The target is a TetR-like C-terminal domain-containing protein from Bacillota, and the sequence used here may be just one domain of it. The binder is an 88-residue minibinder.

Target: MLASKGAPYLGNHFIELVTYKLEDEVNVAEGVNSGLRKDAVKQFFGQAIVGLIEWWFINGMPFSPEVLAEHLGILIGRNL

Starting binder: PPPPKSFLQKLLIVLRVMFEAVHEEAAENPEAKRKAIQKAKKEAKKKNGNGRAGPHSIIDLILEILMEVLGIDDPEELLEFLEDLLDQ

Folding the sequences together gives this model.
């Protein structure tokens, strides 16, 4: 009952929260994303974050959450 | 000068908190971990034509586990908790 209320929309809300907050971090006027569409860059990062998390989980959490967060931060940070 | 505190830095904190909680619960509950991973594999094999509802069903499951670990019964409370962490 509770699970059916949370599962389908909760992930979408998490993704929306992340991509909404990313809007202020993405600069398409200058820098490494210069000339790109802001909406495409936000989508790219949002999908990458969620996709890596999902891949990590489905494979049995093969390394620590600390390593997971570190890799996401480095990969995304290099491209902001 | 160092960059201002960014959403990325805050996001890393939130992700670490979330996944340490899930990882710790999985270590204490191997049967629940196994069932959750099997459910996630089943969800990953489903392909929706729209793409919006299907590609993130595993994250739904992860967030449900997080709610259970944190003792949160209301999904909106979880989202507020996450947003508060992101706004530190």
């Amino acid at each position: 009952m509770l699970a059916s209320k949370g599962a389908p929309y909760l992930g979408n809300h998490f993704i929306e929260l992340v991509t909404y907050k990313l809007e202020d971090e993405v600069n398409v006027a200058e820098g490494v994303n210069s000339g790109l569409r802001k909406d495409a860059v936000k989508q790219f990062f949002g999908q990458a974050i969620v996709g890596l998390i999902e891949w990590w989980f489905i494979n049995g959490m093969p390394f620590s959450p600390e390593v997971l967060a570190e890799h996401l931060g480095i990969l995304i940070g290099r491209n902001l | 000068p160092p960059p201002p505190k960014s959403f990325l830095q805050k996001l890393l904190i939130v992700l670490r908190v979330m996944f340490e909680a899930v990882h710790e619960e999985a270590a204490e509950n191997p049967e629940a971990k196994r069932k959750a991973i099997q459910k996630a594999k089943k969800e990953a094999k489903k392909k929706n034509g729209n793409g919006r509802a299907g590609p993130h069903s595993i994250i739904d499951l992860i967030l449900e586990i997080l709610m259970e670990v944190l003792g949160i019964d209301d999904p909106e409370e979880l989202l507020e908790f996450l947003e508060d962490l992101l706004d530190q």

The site is mostly helical. It includes the target's hydrophobic L10, F14, L17, I53, W56 and F57, along with the charged K21, E25 and E54. All structures and outcomes here come from computational prediction of the interface, and none is measured. Each variant mutates the best binder so far, called the parent.

## Variant 1

With I to V at position 62 and L to M at position 82, the variant is predicted to bind about as well as the parent. Binder V62 keeps the contact with target F57, and M82 keeps target F14 while also reaching L17. Both swaps preserve hydrophobic character, which may be why they are tolerated. Neither is kept.

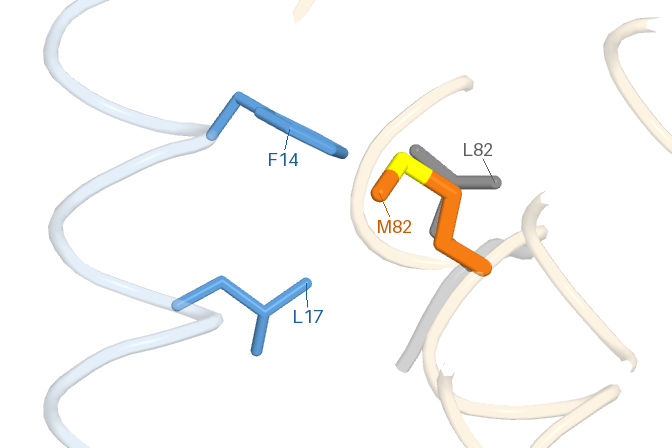
L to M at binder position 82 beside target F14 and L17, with the old side chain gray, the new one orange and target residues blue. Dashes in these pictures mark polar contacts in a single prediction; a bond that most other predictions lack is treated as absent in the text.

## Variant 2

Given V to I at position 22 and P to M at position 75, the binder is expected to bind no differently. Position 22 goes from resting against target F57 to grazing F57 and M61. Position 75, in helix 4, trades target G6 for L10 and H13. The parent stays.

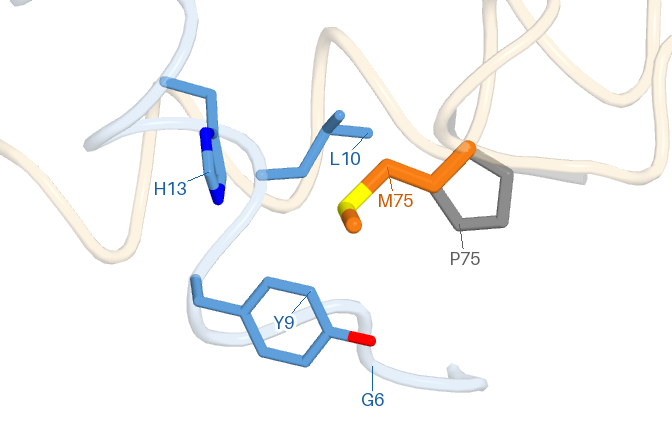
P to M at binder position 75, with target G6, Y9, L10 and H13.

## Variant 3

On this prediction, F to E at position 7 with E to L at position 83 would strengthen binding. In helix 1, binder F7 lies against target K21, L22 and E25, whereas E7 forms a salt bridge with K21 and still touches E25. Position 83 keeps its contact with target L17, now with a nonpolar side chain. Both changes plausibly match their neighbors better, though their effects cannot be separated. This becomes the parent.

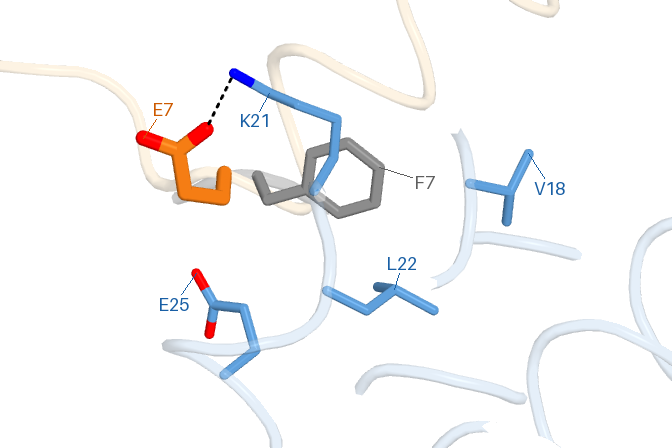
F to E at binder position 7, with target V18, K21, L22 and E25.

## Variant 4

The variant with F to H at position 19 and I to W at position 58 is modelled as a much weaker binder, and it cannot be placed reliably on the target. In the parent, binder F19 sits among target I53, W56, P65, L68, A69 and L72, and binder I58 meets target E54, F57 and I58. Histidine may be too polar for the first patch, or tryptophan too large for the second. Both are dropped.

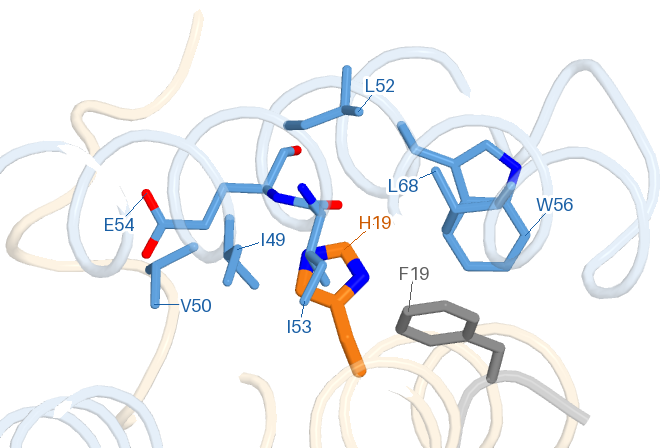
F to H at binder position 19, laid onto the parent's pose, with target I53, W56 and L68 among the neighbors.

## Variant 5

If the binder takes K to Y at position 41 and E to F at position 64, it is expected to bind far worse. No dependable bound arrangement emerges. The parent's K41 touches target I58, and its E64 touches target L2 and A7. These contacts do not explain why exchanging charges for aromatic rings costs so much. The parent stands.

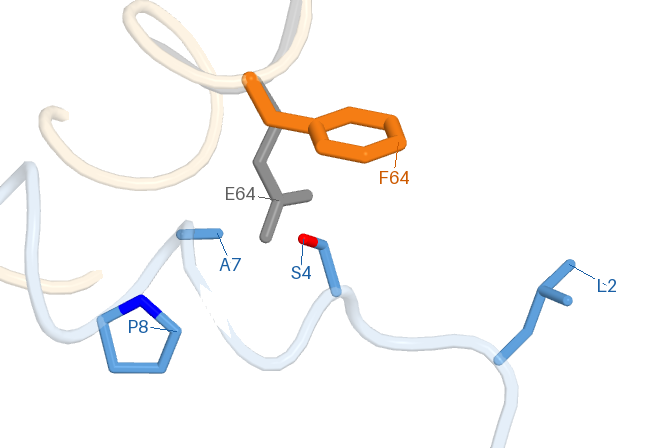
E to F at binder position 64, with target L2, S4, A7 and P8.

## Variant 6

M to W at position 18 with I to R at position 59 is predicted to weaken binding greatly, leaving the binder's placement uncertain. The parent's M18 contacts target F14 and I53. Its I59 nestles among target G11, F14, V50 and E54, with a backbone hydrogen bond to E54. A bulky ring at 18 or a charge at 59 could disrupt this largely nonpolar region. Neither is kept.

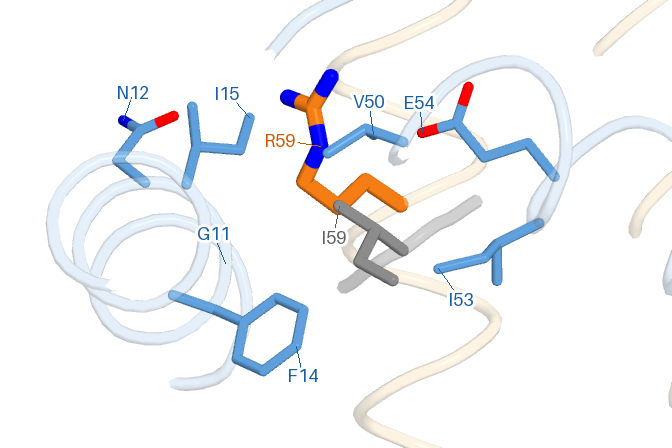
I to R at binder position 59, with target G11, F14, V50, I53 and E54.

## Variant 7

Versus the parent, the variant with G to P at position 54 and I to A at position 58 is predicted to be the stronger binder. Loop position 54 makes no lasting target contact before or after. Binder A58 retains target E54 and I58 but gives up F57. Proline may stiffen the loop, or alanine may let helix 3 settle more comfortably, but the contacts show no clear cause. Both carry forward.

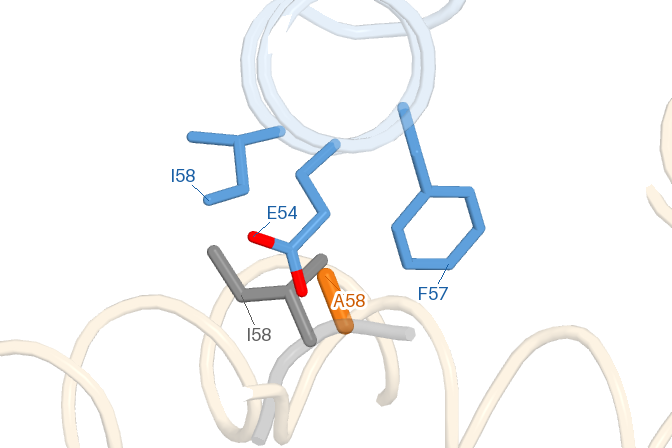
I to A at binder position 58, with target E54, F57 and I58.

## Variant 8

With K to H at position 5 and L to N at position 8, the binder is expected to bind much worse. Position 5 has no persistent contact either way. Binder L8 touches target I76 and makes a backbone hydrogen bond to E25, while N8 touches both without that bond. A polar amide may be a poor partner for I76. The variant is set aside.

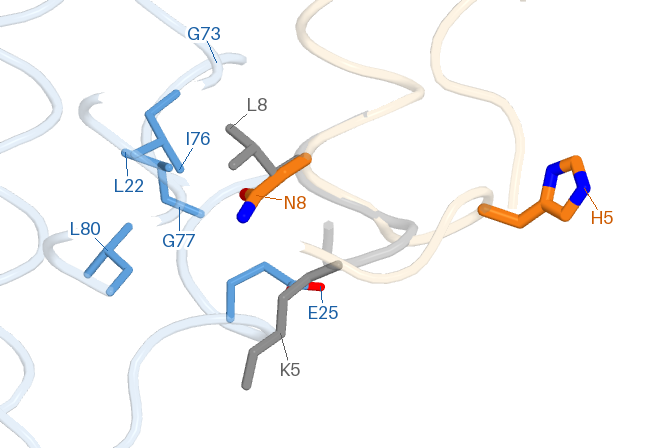
L to N at binder position 8 and K to H at position 5, near target L22, E25, I76 and L80.

## Variant 9

On this prediction, H to Y at position 56 with I to K at position 59 would make binding far weaker, with no trustworthy model of the complex. The parent's H56 rests against target I15 and V50, and its I59 against target F14, V50 and E54. As in variant 6, a positive charge at 59 accompanies the loss, suggesting that the hydrophobic neighbors matter more than the nearby E54. Tyrosine could also contribute. The parent is unchanged.

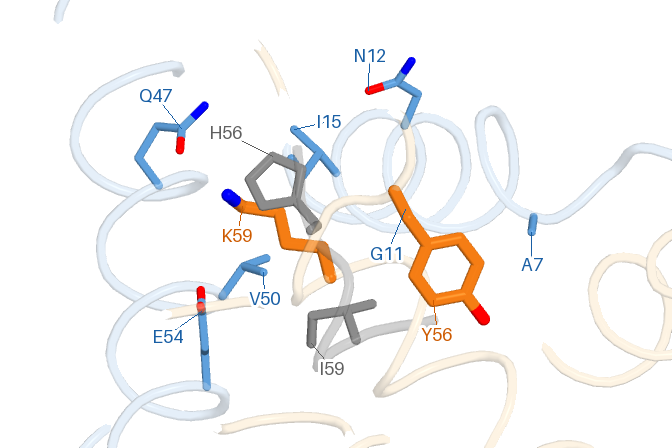
I to K at binder position 59 and H to Y at position 56, with target G11, I15, Q47, V50 and E54.

## Variant 10

The variant with K to S at position 5 is computed to be about as good a binder as the parent. Binder S5 hydrogen-bonds to target E25, where K5 has no regular partner. However, binder E7 and L8 lose their backbone hydrogen bonds to E25, so the changes may cancel. K5 stays.

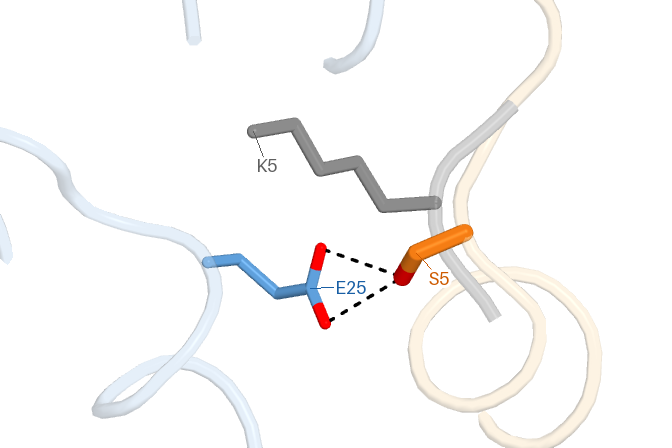
K to S at binder position 5, with target E25.

## Variant 11

Given E to F at position 7 and A to Y at position 36, the binder is expected to bind far worse. Binder F7 lies along target K21, L22 and E25, but the salt bridge to K21 and the backbone hydrogen bond to E25 disappear. Binder Y36 contacts target F57 more fully than alanine does. The lost polar interactions seem the likelier cause. The variant is dropped.

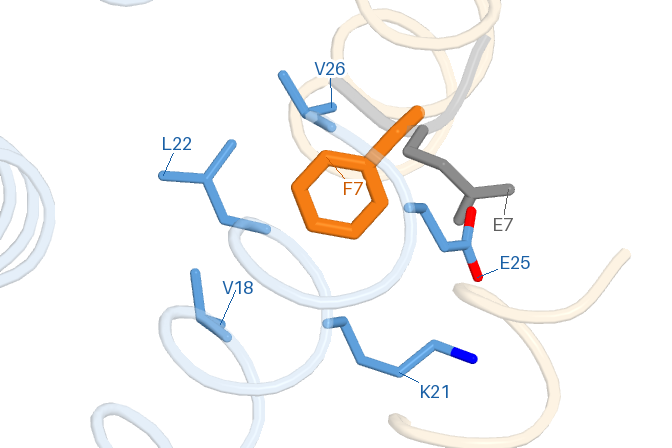
E to F at binder position 7, with target V18, K21, L22, E25 and V26.

## Variant 12

F to L at position 19 is predicted to strengthen binding. Binder F19 contacts target I53, P65, L68, A69 and L72, while L19 contacts I53, W56 and P65. As the only mutation, it earns the credit. A smaller side chain that remains hydrophobic may fit this patch better, despite reaching less of it. This is the new parent.

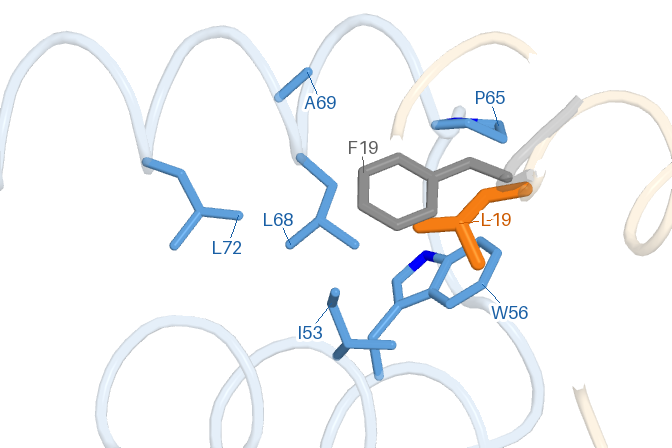
F to L at binder position 19, with target I53, W56, P65, L68, A69 and L72.

## Variant 13

With D to N at position 60, the variant is expected to bind about as well as the parent. Both side chains hydrogen-bond to the backbone of target G11, so the negative charge appears dispensable in this setting. D60 stays.

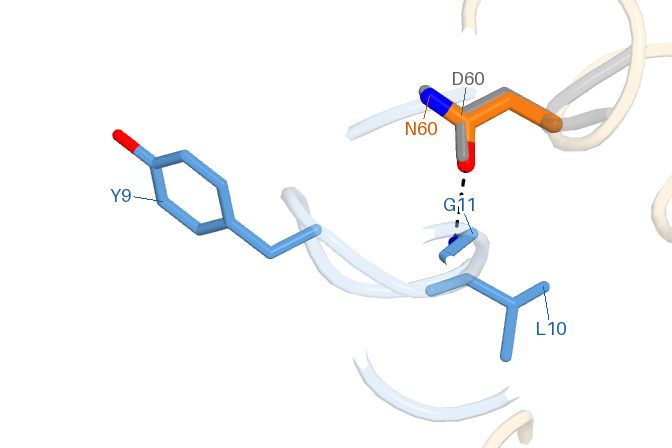
D to N at binder position 60, with target Y9, L10 and G11.

## Variant 14

If the binder takes A to Y at position 36 and I to M at position 59, it is predicted to bind better. Binder Y36 only brushes target F57, which alanine contacts in this parent. Binder M59 keeps target F14, V50 and the backbone hydrogen bond to E54, and adds G11. Flexible, uncharged methionine may fill this space better, though neither mutation is tested alone. Both carry forward.

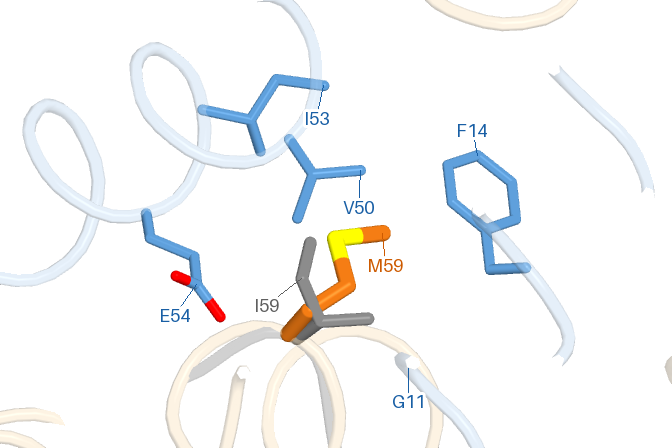
I to M at binder position 59, with target G11, F14, V50, I53 and E54.

## Variant 15

On this prediction, E to F at position 7 with L to M at position 79 would weaken binding sharply. Binder F7 again gives up the salt bridge to target K21 and the backbone hydrogen bond to E25, and binder L11 loses target L22. M79 keeps target H13 but loses L10. The resemblance to variant 11 points toward position 7. Neither mutation is kept.

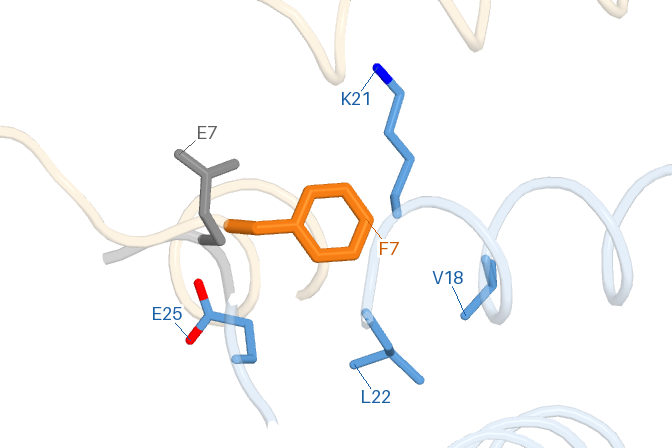
E to F at binder position 7, with target V18, K21, L22 and E25.

## Variant 16

Versus the parent, the variant with E to Y at position 7 and L to Q at position 83 is modelled as the weaker binder. Binder Y7 touches target K21, L22 and E25 and hydrogen-bonds to the backbone of L17, which may partly offset the missing salt bridge. The more polar Q83 keeps target L17 but loses Y20. The parent stays.

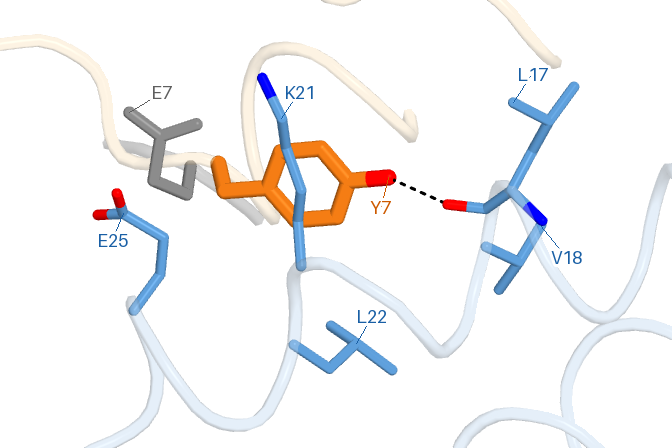
E to Y at binder position 7, with target L17, V18, K21, L22 and E25.

## Variant 17

With E to F at position 7 and K to R at position 47, the binder is expected to bind much worse. Binder F7 contacts target V18, K21 and L22 without the glutamate's polar interactions. R47 forms a salt bridge with target E54, where lysine has no stable contact, while binder L15 and M18 lose target F14. Either mutation could be responsible, and both are dropped.

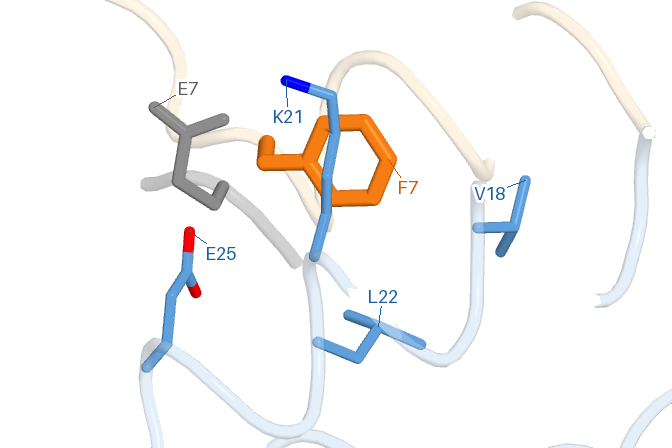
E to F at binder position 7, with target V18, K21, L22 and E25.

## Variant 18

E to S at position 20 with A to R at position 40 is predicted to weaken binding. Binder E20 rests against target P65, whereas the shorter S20 only skims P65 and E66. Binder A40 sits against target F57, but R40 loses it and just grazes target I58. Looser packing at either position could explain the drop. The parent stands.

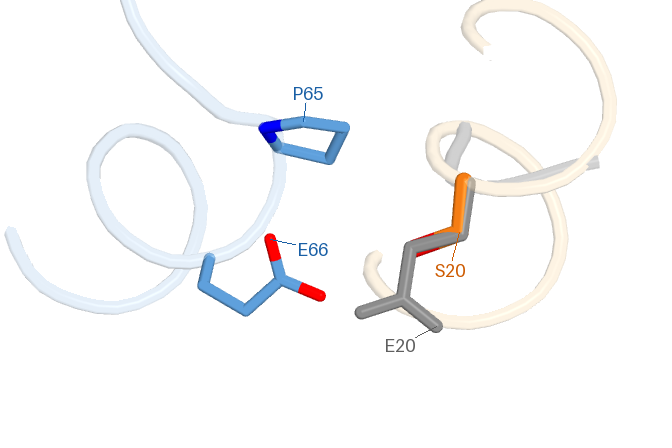
E to S at binder position 20, with target P65 and E66.

## Variant 19

The variant with K to R at position 47 and D to N at position 60 is computed to be a much weaker binder. R47 again forms a salt bridge with target E54. Binder D60 touches target P8 and hydrogen-bonds to the backbone of L10 and G11, while N60 loses those bonds and makes only glancing contacts. Since asparagine alone is neutral in variant 13, arginine is a suspect, although the parent has changed since then. Neither is kept.

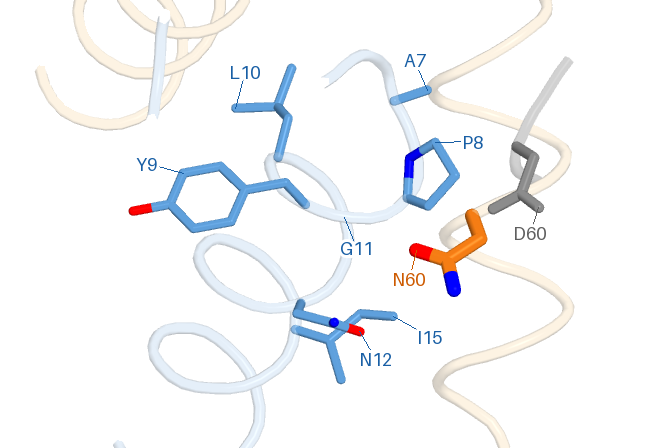
D to N at binder position 60, with target P8, L10, G11 and N12 among the neighbors.

## The resulting binder

The best design is variant 14, which carries E7, L19, Y36, P54, A58, M59 and L83 as its changes from the start. It is predicted to bind far better than the starting binder, with a confidently modelled interface.

Final binder: PPPPKSELQKLLIVLRVMLEAVHEEAAENPEAKRKYIQKAKKEAKKKNGNGRAPPHSAMDLILEILMEVLGIDDPEELLEFLLDLLDQ

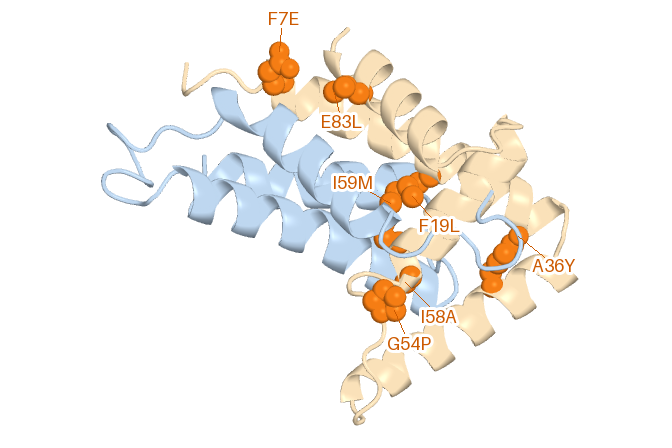
The final complex, with the target pale blue, the binder pale orange and side chains that differ from the start as orange spheres.

## What the target wants

The predictions favor a broad hydrophobic interface. Binder L15, M18, M59, L63 and L82 surround target F14, while binder A40, L61, I62 and I65 meet target F57. At position 19, facing target I53, W56 and P65, leucine is preferred to phenylalanine. The best design also has leucine at 8 against target I76, leucine at 83 against target L17 and Y20, and a small alanine at 58.

Polar contacts complete the modelled interface. Binder E7 and D87 form salt bridges with target K21, binder H56 hydrogen-bonds to target Q47 and E54, and binder D60 engages the backbone of target L10 and G11.

The predictions argue against aromatic residues at 7, positive charges at 59, polar residues at 8 or 19, tryptophan at 18 or 58, and arginine at 47, although each is seen only alongside another mutation. Overall, they favor side chains that match their neighbors in size and polarity, and an added salt bridge or hydrogen bond does not by itself make a better design.